Reading a nanobody interface on an NAD-dependent protein deacylase

Our target is an NAD-dependent protein deacylase, with this sequence: MNDHVADRLASTKFLLVITGAGISAESGIPTFRGNEGLWKNYRAEELATPQAFARDPETVWKWYDWRRGIIGKAEPNAGHLAIKELEDLFDNFLLITQNVDGLHGRTGIRNMVEIHGNLWRVRCTQEGTTSMLMDVPLRSVPPKCECGALLRPDVVWFGESIPTLALESAFRVIEQCDTLIVVGTSGVVYPVASFPQTVKNNGGFVIEVNVEPTPISSVADASLYGNSGDILPMLVKWLRQKRQET

Our binder is a nanobody of 123 residues, which starts as: QVQLQESGGGLVQAGGSLRVSCAASGRTFPFKVMAWFRQAPGKEREFLAAMLYRLAPVYGDSVRGRFTISRDYAKNSVDLQLDGLRPEDTAVYYCAATDYFSKLLEPGYFDYWGQGTQVTVSS

Predicted structure:
Amino acid sequence: MNDHVADRLASTKFLLVITGAGISAESGIPTFRGNEGLWKNYRAEELATPQAFARDPETVWKWYDWRRGIIGKAEPNAGHLAIKELEDLFDNFLLITQNVDGLHGRTGIRNMVEIHGNLWRVRCTQEGTTSMLMDVPLRSVPPKCECGALLRPDVVWFGESIPTLALESAFRVIEQCDTLIVVGTSGVVYPVASFPQTVKNNGGFVIEVNVEPTPISSVADASLYGNSGDILPMLVKWLRQKRQET
Amino acid sequence: QVQLQESGGGLVQAGGSLRVSCAASGRTFPFKVMAWFRQAPGKEREFLAAMLYRLAPVYGDSVRGRFTISRDYAKNSVDLQLDGLRPEDTAVYYCAATDYFSKLLEPGYFDYWGQGTQVTVSS
Repeated sequence: MNDHVADRLASTKFLLVITGAGISAESGIPTFRGNEGLWKNYRAEELATPQAFARDPETVWKWYDWRRGIIGKAEPNAGHLAIKELEDLFDNFLLITQNVDGLHGRTGIRNMVEIHGNLWRVRCTQEGTTSMLMDVPLRSVPPKCECGALLRPDVVWFGESIPTLALESAFRVIEQCDTLIVVGTSGVVYPVASFPQTVKNNGGFVIEVNVEPTPISSVADASLYGNSGDILPMLVKWLRQKRQET
Repeated sequence: QVQLQESGGGLVQAGGSLRVSCAASGRTFPFKVMAWFRQAPGKEREFLAAMLYRLAPVYGDSVRGRFTISRDYAKNSVDLQLDGLRPEDTAVYYCAATDYFSKLLEPGYFDYWGQGTQVTVSS
């Protein structure tokens, strides 16, 4: 047991957890970026933009239909379950996830911000209304709103703003939390990549959980290298043990 | 009309310091992101640093520890302190800004640009 990490977790009054693609990769979901994420020779950065959707909404939606097929077969893993357990262990808790796959929600976690949206939610491009679309495969491509307009995935594309409400929720917790656990993110997607240093500047304790060192490693007070499905349950065990000692 | 104006460039000897400033006019509230880039002859624009509203500043790898971004609320400006300058730092320094948090800090995600200020570092 790392006594310093366990002591800090046990004294934590407000826990923030941030997750990225690394936790979903352990459930068999590729990052959809780089060579692993190529679909018909497209990179995600070519398809996940408002320009790509405006130019060819059918191709963008076929790409999402393919992703929905993969995600629909996946299950939450021990890392996701451990984060739900952390929610139950702290009076003040928030999860901020960059992931759009909906796996965290399937654990029953309630205090969560999906800061990049959710690919199971759709938004009408004319009315702005949202709804859940769970069909796998999609019944029509592109799917359309009852008003006749195209639907789009309710996700944040490259070049788009993060919704104001999601940001304000995140800012409040960043300013108040005393421990941050950062899981499975490379620290290169903003504004979330700035959250660990911001928490540290406010006097918070930063724990990194990742398979390998990242830019976050230089900010973190502790880095625990390995799969999140191994490390996060271990952190829960350490916390429970430390609380029994007090 | 929203405009960005850089100032403070010039000629400096290697090992020296310089401060460049970016004044925003035509609005009264802050940008969500203000950034500094530079472009040396024959090269692409390189990200240097950014001020992110309510968040810690960000630095490019090549300038981390040598350059410091800061905000001057009295002047309504965002400054970049350039320390430990080397001849390789010779470039036009550009201020950029946007009204939203983009996932990437690349030139294509910034809506407003200044004209640039030349920084020349002699050996």

The site has a helical part, with the target's Leu167, Phe171, Pro191 and Phe195 near the acidic Glu168 and Glu175, and a loop part, with Val156 to Ile162, Val189 and Tyr190. The nanobody's CDR2 lies mostly against the helices and its CDR3 mostly against the loops. Numbering is sequential along each chain and follows no antibody scheme. Every residue we meet from 52 to 109 is the binder's, and those from 116 upward are the target's.

All the structures and binding outcomes here come from computation, and none is measured. Each step alters the best design so far, which we call the parent sequence.

We begin with R54K in CDR2, and computed binding goes down sharply. Arg54 forms salt bridges with the target's Glu168 and Glu175 and rests against Phe171. With lysine, the nanobody cannot be placed reliably on the target. The charge is unchanged, so arginine's reach and broad, flat tip probably matter.

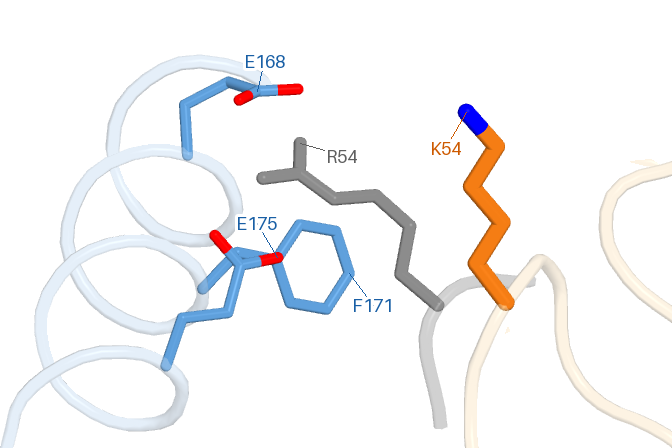
R54K laid onto the earlier pose, with the old side chain in gray, the new one in orange and the target's Glu168, Phe171 and Glu175 in blue. Dashes in these pictures mark polar contacts in a single prediction; the description keeps to bonds found in a majority of the models.

The next step pairs L52I in CDR2 with F101V in CDR3, and scores about level with the parent sequence. Ile52 keeps leucine's contact with the target's Pro191 and adds Tyr190. Val101 still touches Leu167 and Pro191 and makes backbone hydrogen bonds with Ser161 and Ile162, but gives up Phe171. Meanwhile Tyr53 settles against Phe171, and Arg54 loses that ring and its salt bridges. Gains and losses may cancel, and neither change is kept.

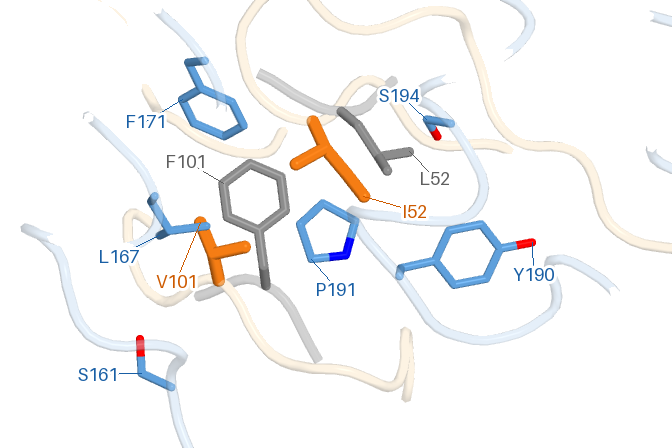
L52I and F101V with the target's Ser161, Leu167, Phe171, Tyr190, Pro191 and Ser194.

Y53N, in CDR2, gives a far poorer predicted binder. Tyr53 only grazes the target's Phe171, yet the asparagine variant has no dependable bound arrangement. So faint a contact does not explain the loss, though the ring may help shape the loop.

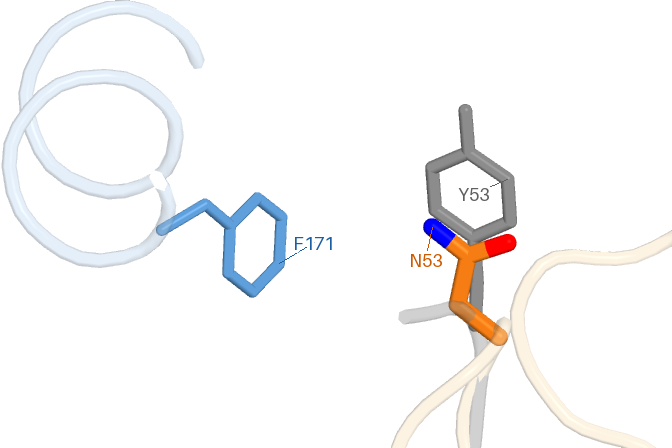
Y53N laid onto the earlier pose, beside the target's Phe171.

Now take R54N, which scores far below the parent sequence. Asparagine is short and neutral, so it cannot replace the salt bridges to the target's glutamates, and no convincing complex emerges. This patch seems to want both charge and reach. We still hold the starting design.

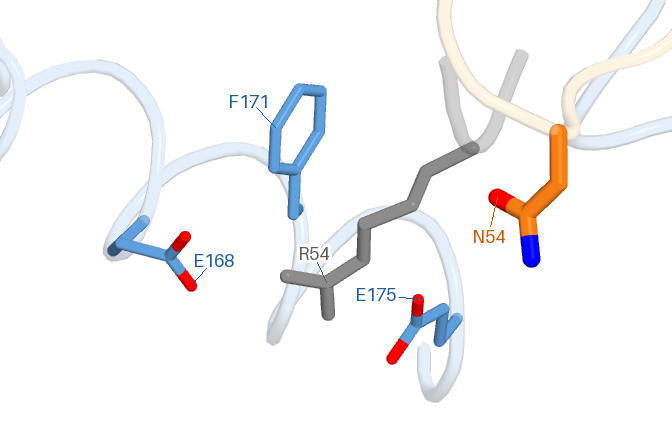
R54N laid onto the earlier pose, with the target's Glu168, Phe171 and Glu175.

L104G and Y109F come together in CDR3, and they are predicted to improve binding. Leu104 leans on the target's Phe158, whereas Gly104 makes a backbone hydrogen bond with Tyr190, taking that role from Lys103. Phe109, lacking the hydroxyl, stays on Gly159 and also reaches Phe158. Elsewhere Ser102 meets Gly159, Lys103 meets Trp157 and Val58 meets Ser194, while Leu55 leaves Pro191. Glycine's flexibility may let the loop settle closer, but we cannot divide the credit. Both changes enter the parent sequence.

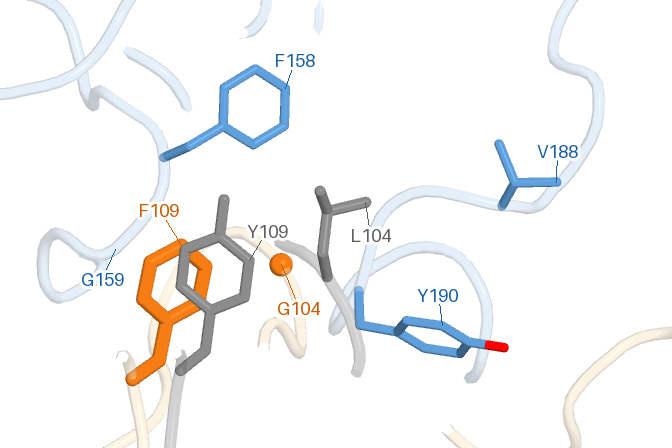
L104G and Y109F with the target's Phe158, Gly159, Val188 and Tyr190.

With R54Y and S102V, computed binding goes down. Tyr54 still lies against the target's Phe171 but has no charge for the glutamates. In CDR3, Val102 adds Glu160 to serine's contact with Gly159, and elsewhere Val58 slips off Ser194. The missing salt bridges are the likeliest cause, although the valine may contribute. Both changes are dropped.

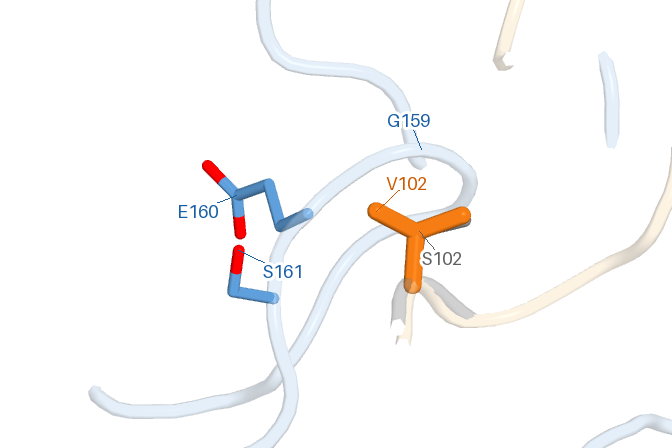
S102V with the target's Gly159, Glu160 and Ser161.

The CDR2 change L55Y is predicted to impair binding severely. Leu55 sits among the target's Phe171, Ser194, Phe195 and Thr198, and with tyrosine the nanobody's placement becomes uncertain. That largely hydrophobic hollow probably cannot take a longer, rigid side chain with a polar tip.

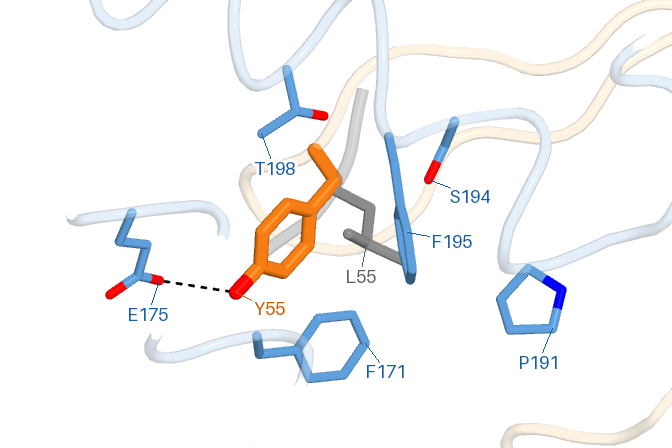
L55Y with the target's Phe171, Glu175, Pro191, Ser194, Phe195 and Thr198.

One position along, A56V scores far below the parent sequence. Ala56 fits against the target's Gln197 and Thr198, with a backbone hydrogen bond to the latter. The valine variant gives no trustworthy structure to inspect, but a branched side chain would plausibly crowd so close an approach.

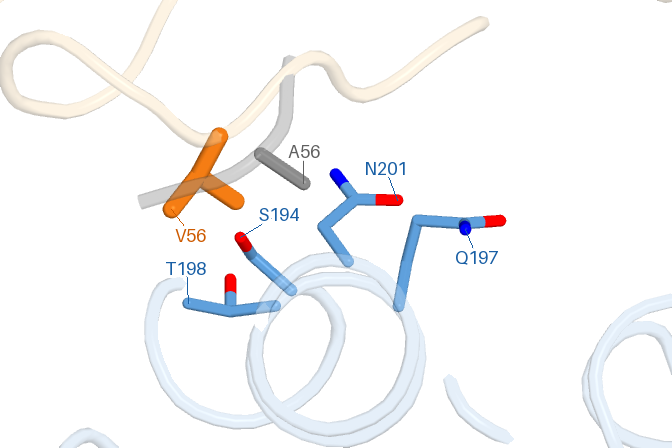
A56V laid onto the earlier pose, with the target's Ser194, Gln197, Thr198 and Asn201.

Staying in CDR2, V58A makes a far better predicted binder. Val58 touches the target's Tyr190 and Ser194, and Ala58 keeps only Tyr190. The contacts alone do not explain the gain. Perhaps the smaller side chain relieves crowding near Ser194. Ala58 joins the parent sequence.

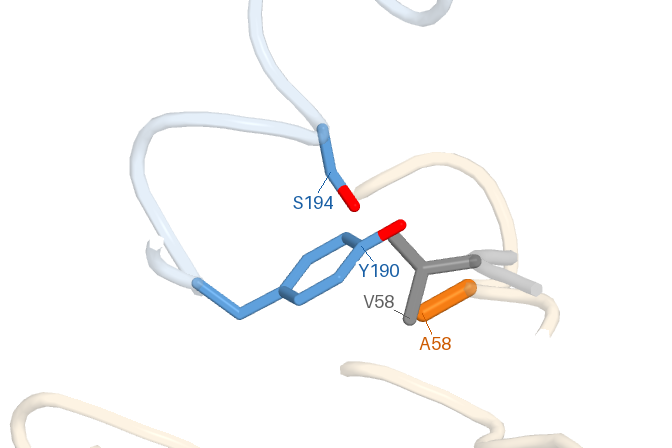
V58A with the target's Tyr190 and Ser194.

Then comes A56G, and computed binding goes down. In this parent sequence, Ala56 makes backbone hydrogen bonds to the target's Ser194 and Thr198 and nestles against Gln197 and Thr198. Gly56 holds no lasting contact, although Leu52 gains Pro191 and the Leu55 backbone bonds to Thr198. Taken with the valine result, this suggests that a single methyl group is the size that fits. Alanine stays.

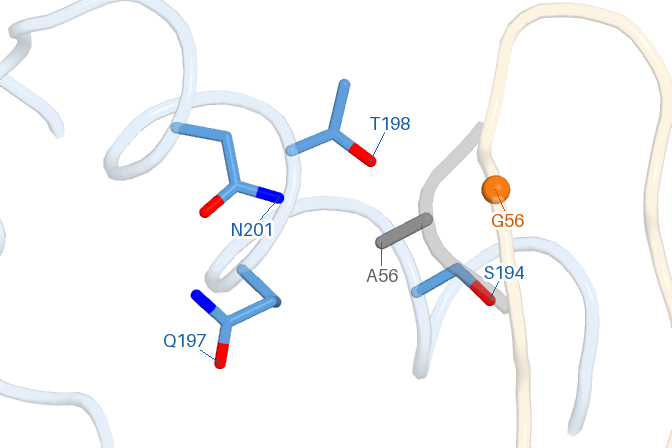
A56G with the target's Ser194, Gln197, Thr198 and Asn201.

Combining R54K with F101Y yields a poorer predicted binder. Lys54 only brushes the target's Phe171, Glu175 and Thr198, and the salt bridges are gone. Tyr101 does what Phe101 now does, touching Leu167, Phe171 and Pro191 and pairing its backbone with Ile162. Suspicion falls on lysine, which also scores poorly alone in the starting design. Neither change is kept.

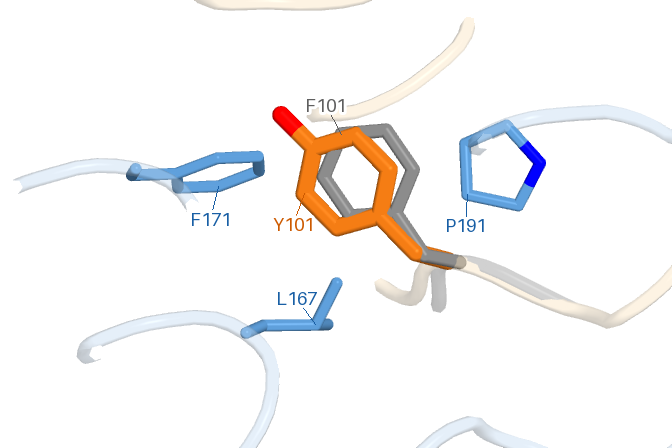
F101Y with the target's Leu167, Phe171 and Pro191.

Y53M together with R54K scores far below the parent sequence. The light touch of Tyr53 on the target's Phe171 and the salt bridges of Arg54 give way to a complex that cannot be modelled reliably. Lysine is again a likely cause, and losing the neighbouring ring may add to the damage.

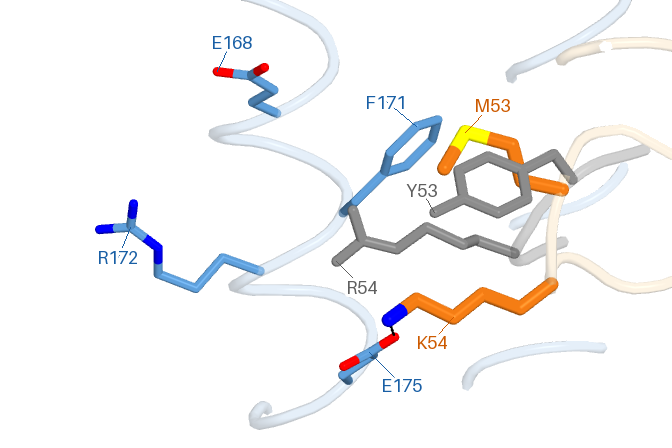
Y53M and R54K with the target's Glu168, Phe171, Arg172 and Glu175.

Back in CDR3, F109L leaves computed binding essentially unchanged. Phe109 contacts the target's Phe158 and Gly159, and Leu109 reaches only Gly159. The contact with Phe158 therefore looks dispensable here, but with nothing gained, the parent sequence keeps phenylalanine.

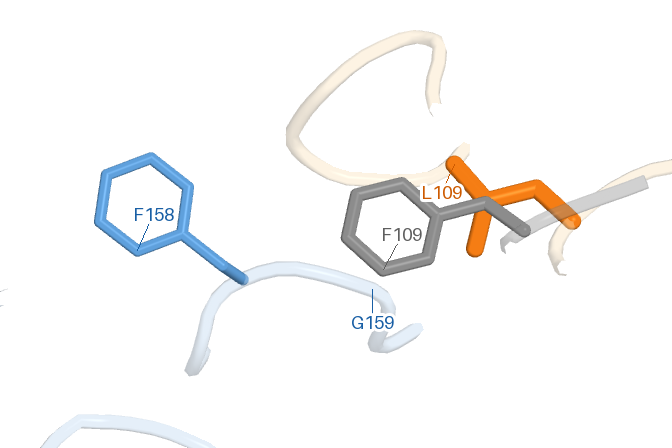
F109L with the target's Phe158 and Gly159.

A step with L55M in CDR2 and L105R in CDR3 is predicted to impair binding greatly. Leu55 fills the hollow by the target's Phe171 and Phe195, and Leu105 lies against Tyr190. The variant finds no well-defined position. Methionine is more flexible than leucine, and arginine brings charge to a hydrophobic contact, so either could be responsible. Both leucines stay.

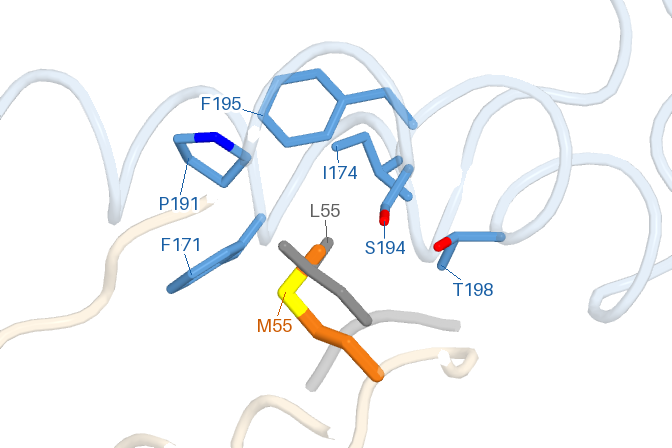
L55M laid onto the earlier pose, with the target's Phe171, Ile174, Pro191, Ser194, Phe195 and Thr198.

With Y100R in CDR3, computed binding goes up. Tyr100 rests on the target's Ser161, while Arg100 only skims Gly159 and Ser161, so direct contacts do not account for the result. Attraction to the nearby Glu160 is conceivable, though no salt bridge appears. Arg100 is carried forward.

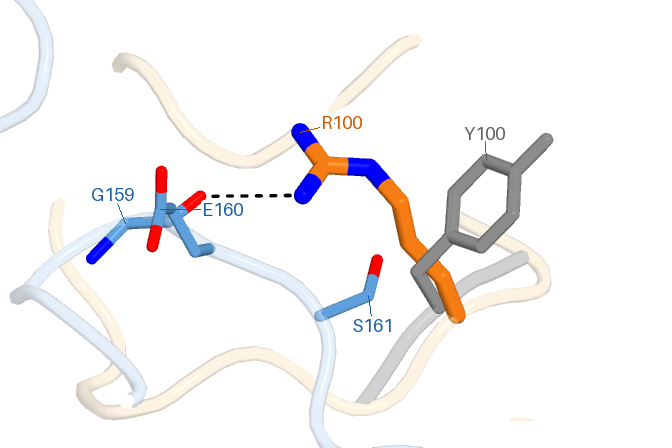
Y100R with the target's Gly159, Glu160 and Ser161.

R54Y paired with F101Y gives a far poorer predicted binder. Tyr54 keeps the target's Phe171 but forfeits the salt bridges, while Tyr101 preserves phenylalanine's contacts. Leu52 gains Pro191 and Ala56 gains packing against Thr198, evidently without making up the difference. The lost charge pairing is the likeliest reason, although F101Y is never tested alone. Neither change is kept.

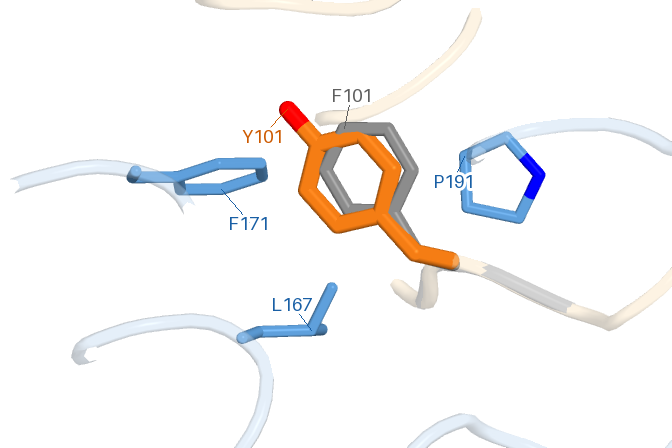
F101Y, from the pair with R54Y, beside the target's Leu167, Phe171 and Pro191.

The best design overall carries V58A, Y100R, L104G and Y109F. It is a far better predicted binder than the start, and its interface is modelled with confidence. Here is its sequence: QVQLQESGGGLVQAGGSLRVSCAASGRTFPFKVMAWFRQAPGKEREFLAAMLYRLAPAYGDSVRGRFTISRDYAKNSVDLQLDGLRPEDTAVYYCAATDRFSKGLEPGFFDYWGQGTQVTVSS

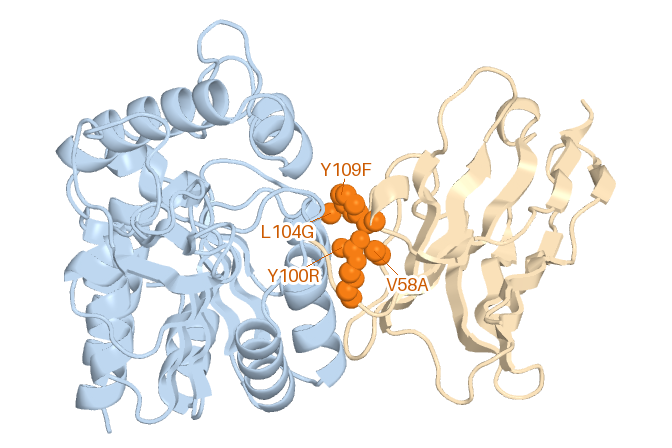
The whole final complex, with the target in pale blue, the binder in pale orange and the side chains that differ from the start as orange spheres.

So what does this target want? Against its helices, the predictions favor arginine at binder position 54, bridging Glu168 and Glu175 while touching Phe171. They favor leucine at 55 for the hydrophobic hollow, alanine at 56 where the backbone approaches Ser194 and Thr198, and alanine over valine at 58 beside Tyr190. Tyr53 appears worth keeping despite its faint contact.

In CDR3, the favored design sets Phe101 against Leu167, Phe171 and Pro191, and Leu105 against Tyr190. Lys103 reaches His116, Val156 to Phe158 and Val189 and hydrogen bonds to the target's backbone, although no step tests it. The predictions prefer arginine to tyrosine at 100, and favor glycine at 104 together with phenylalanine at 109, where leucine does about as well.

They disfavor lysine, asparagine or tyrosine at 54, tyrosine at 55, anything larger or smaller than alanine tried at 56, asparagine at 53, and the pairing of Met55 with Arg105. In short, the predictions favor keeping the salt bridges and the snug hydrophobic core, with small residues near the target's Tyr190.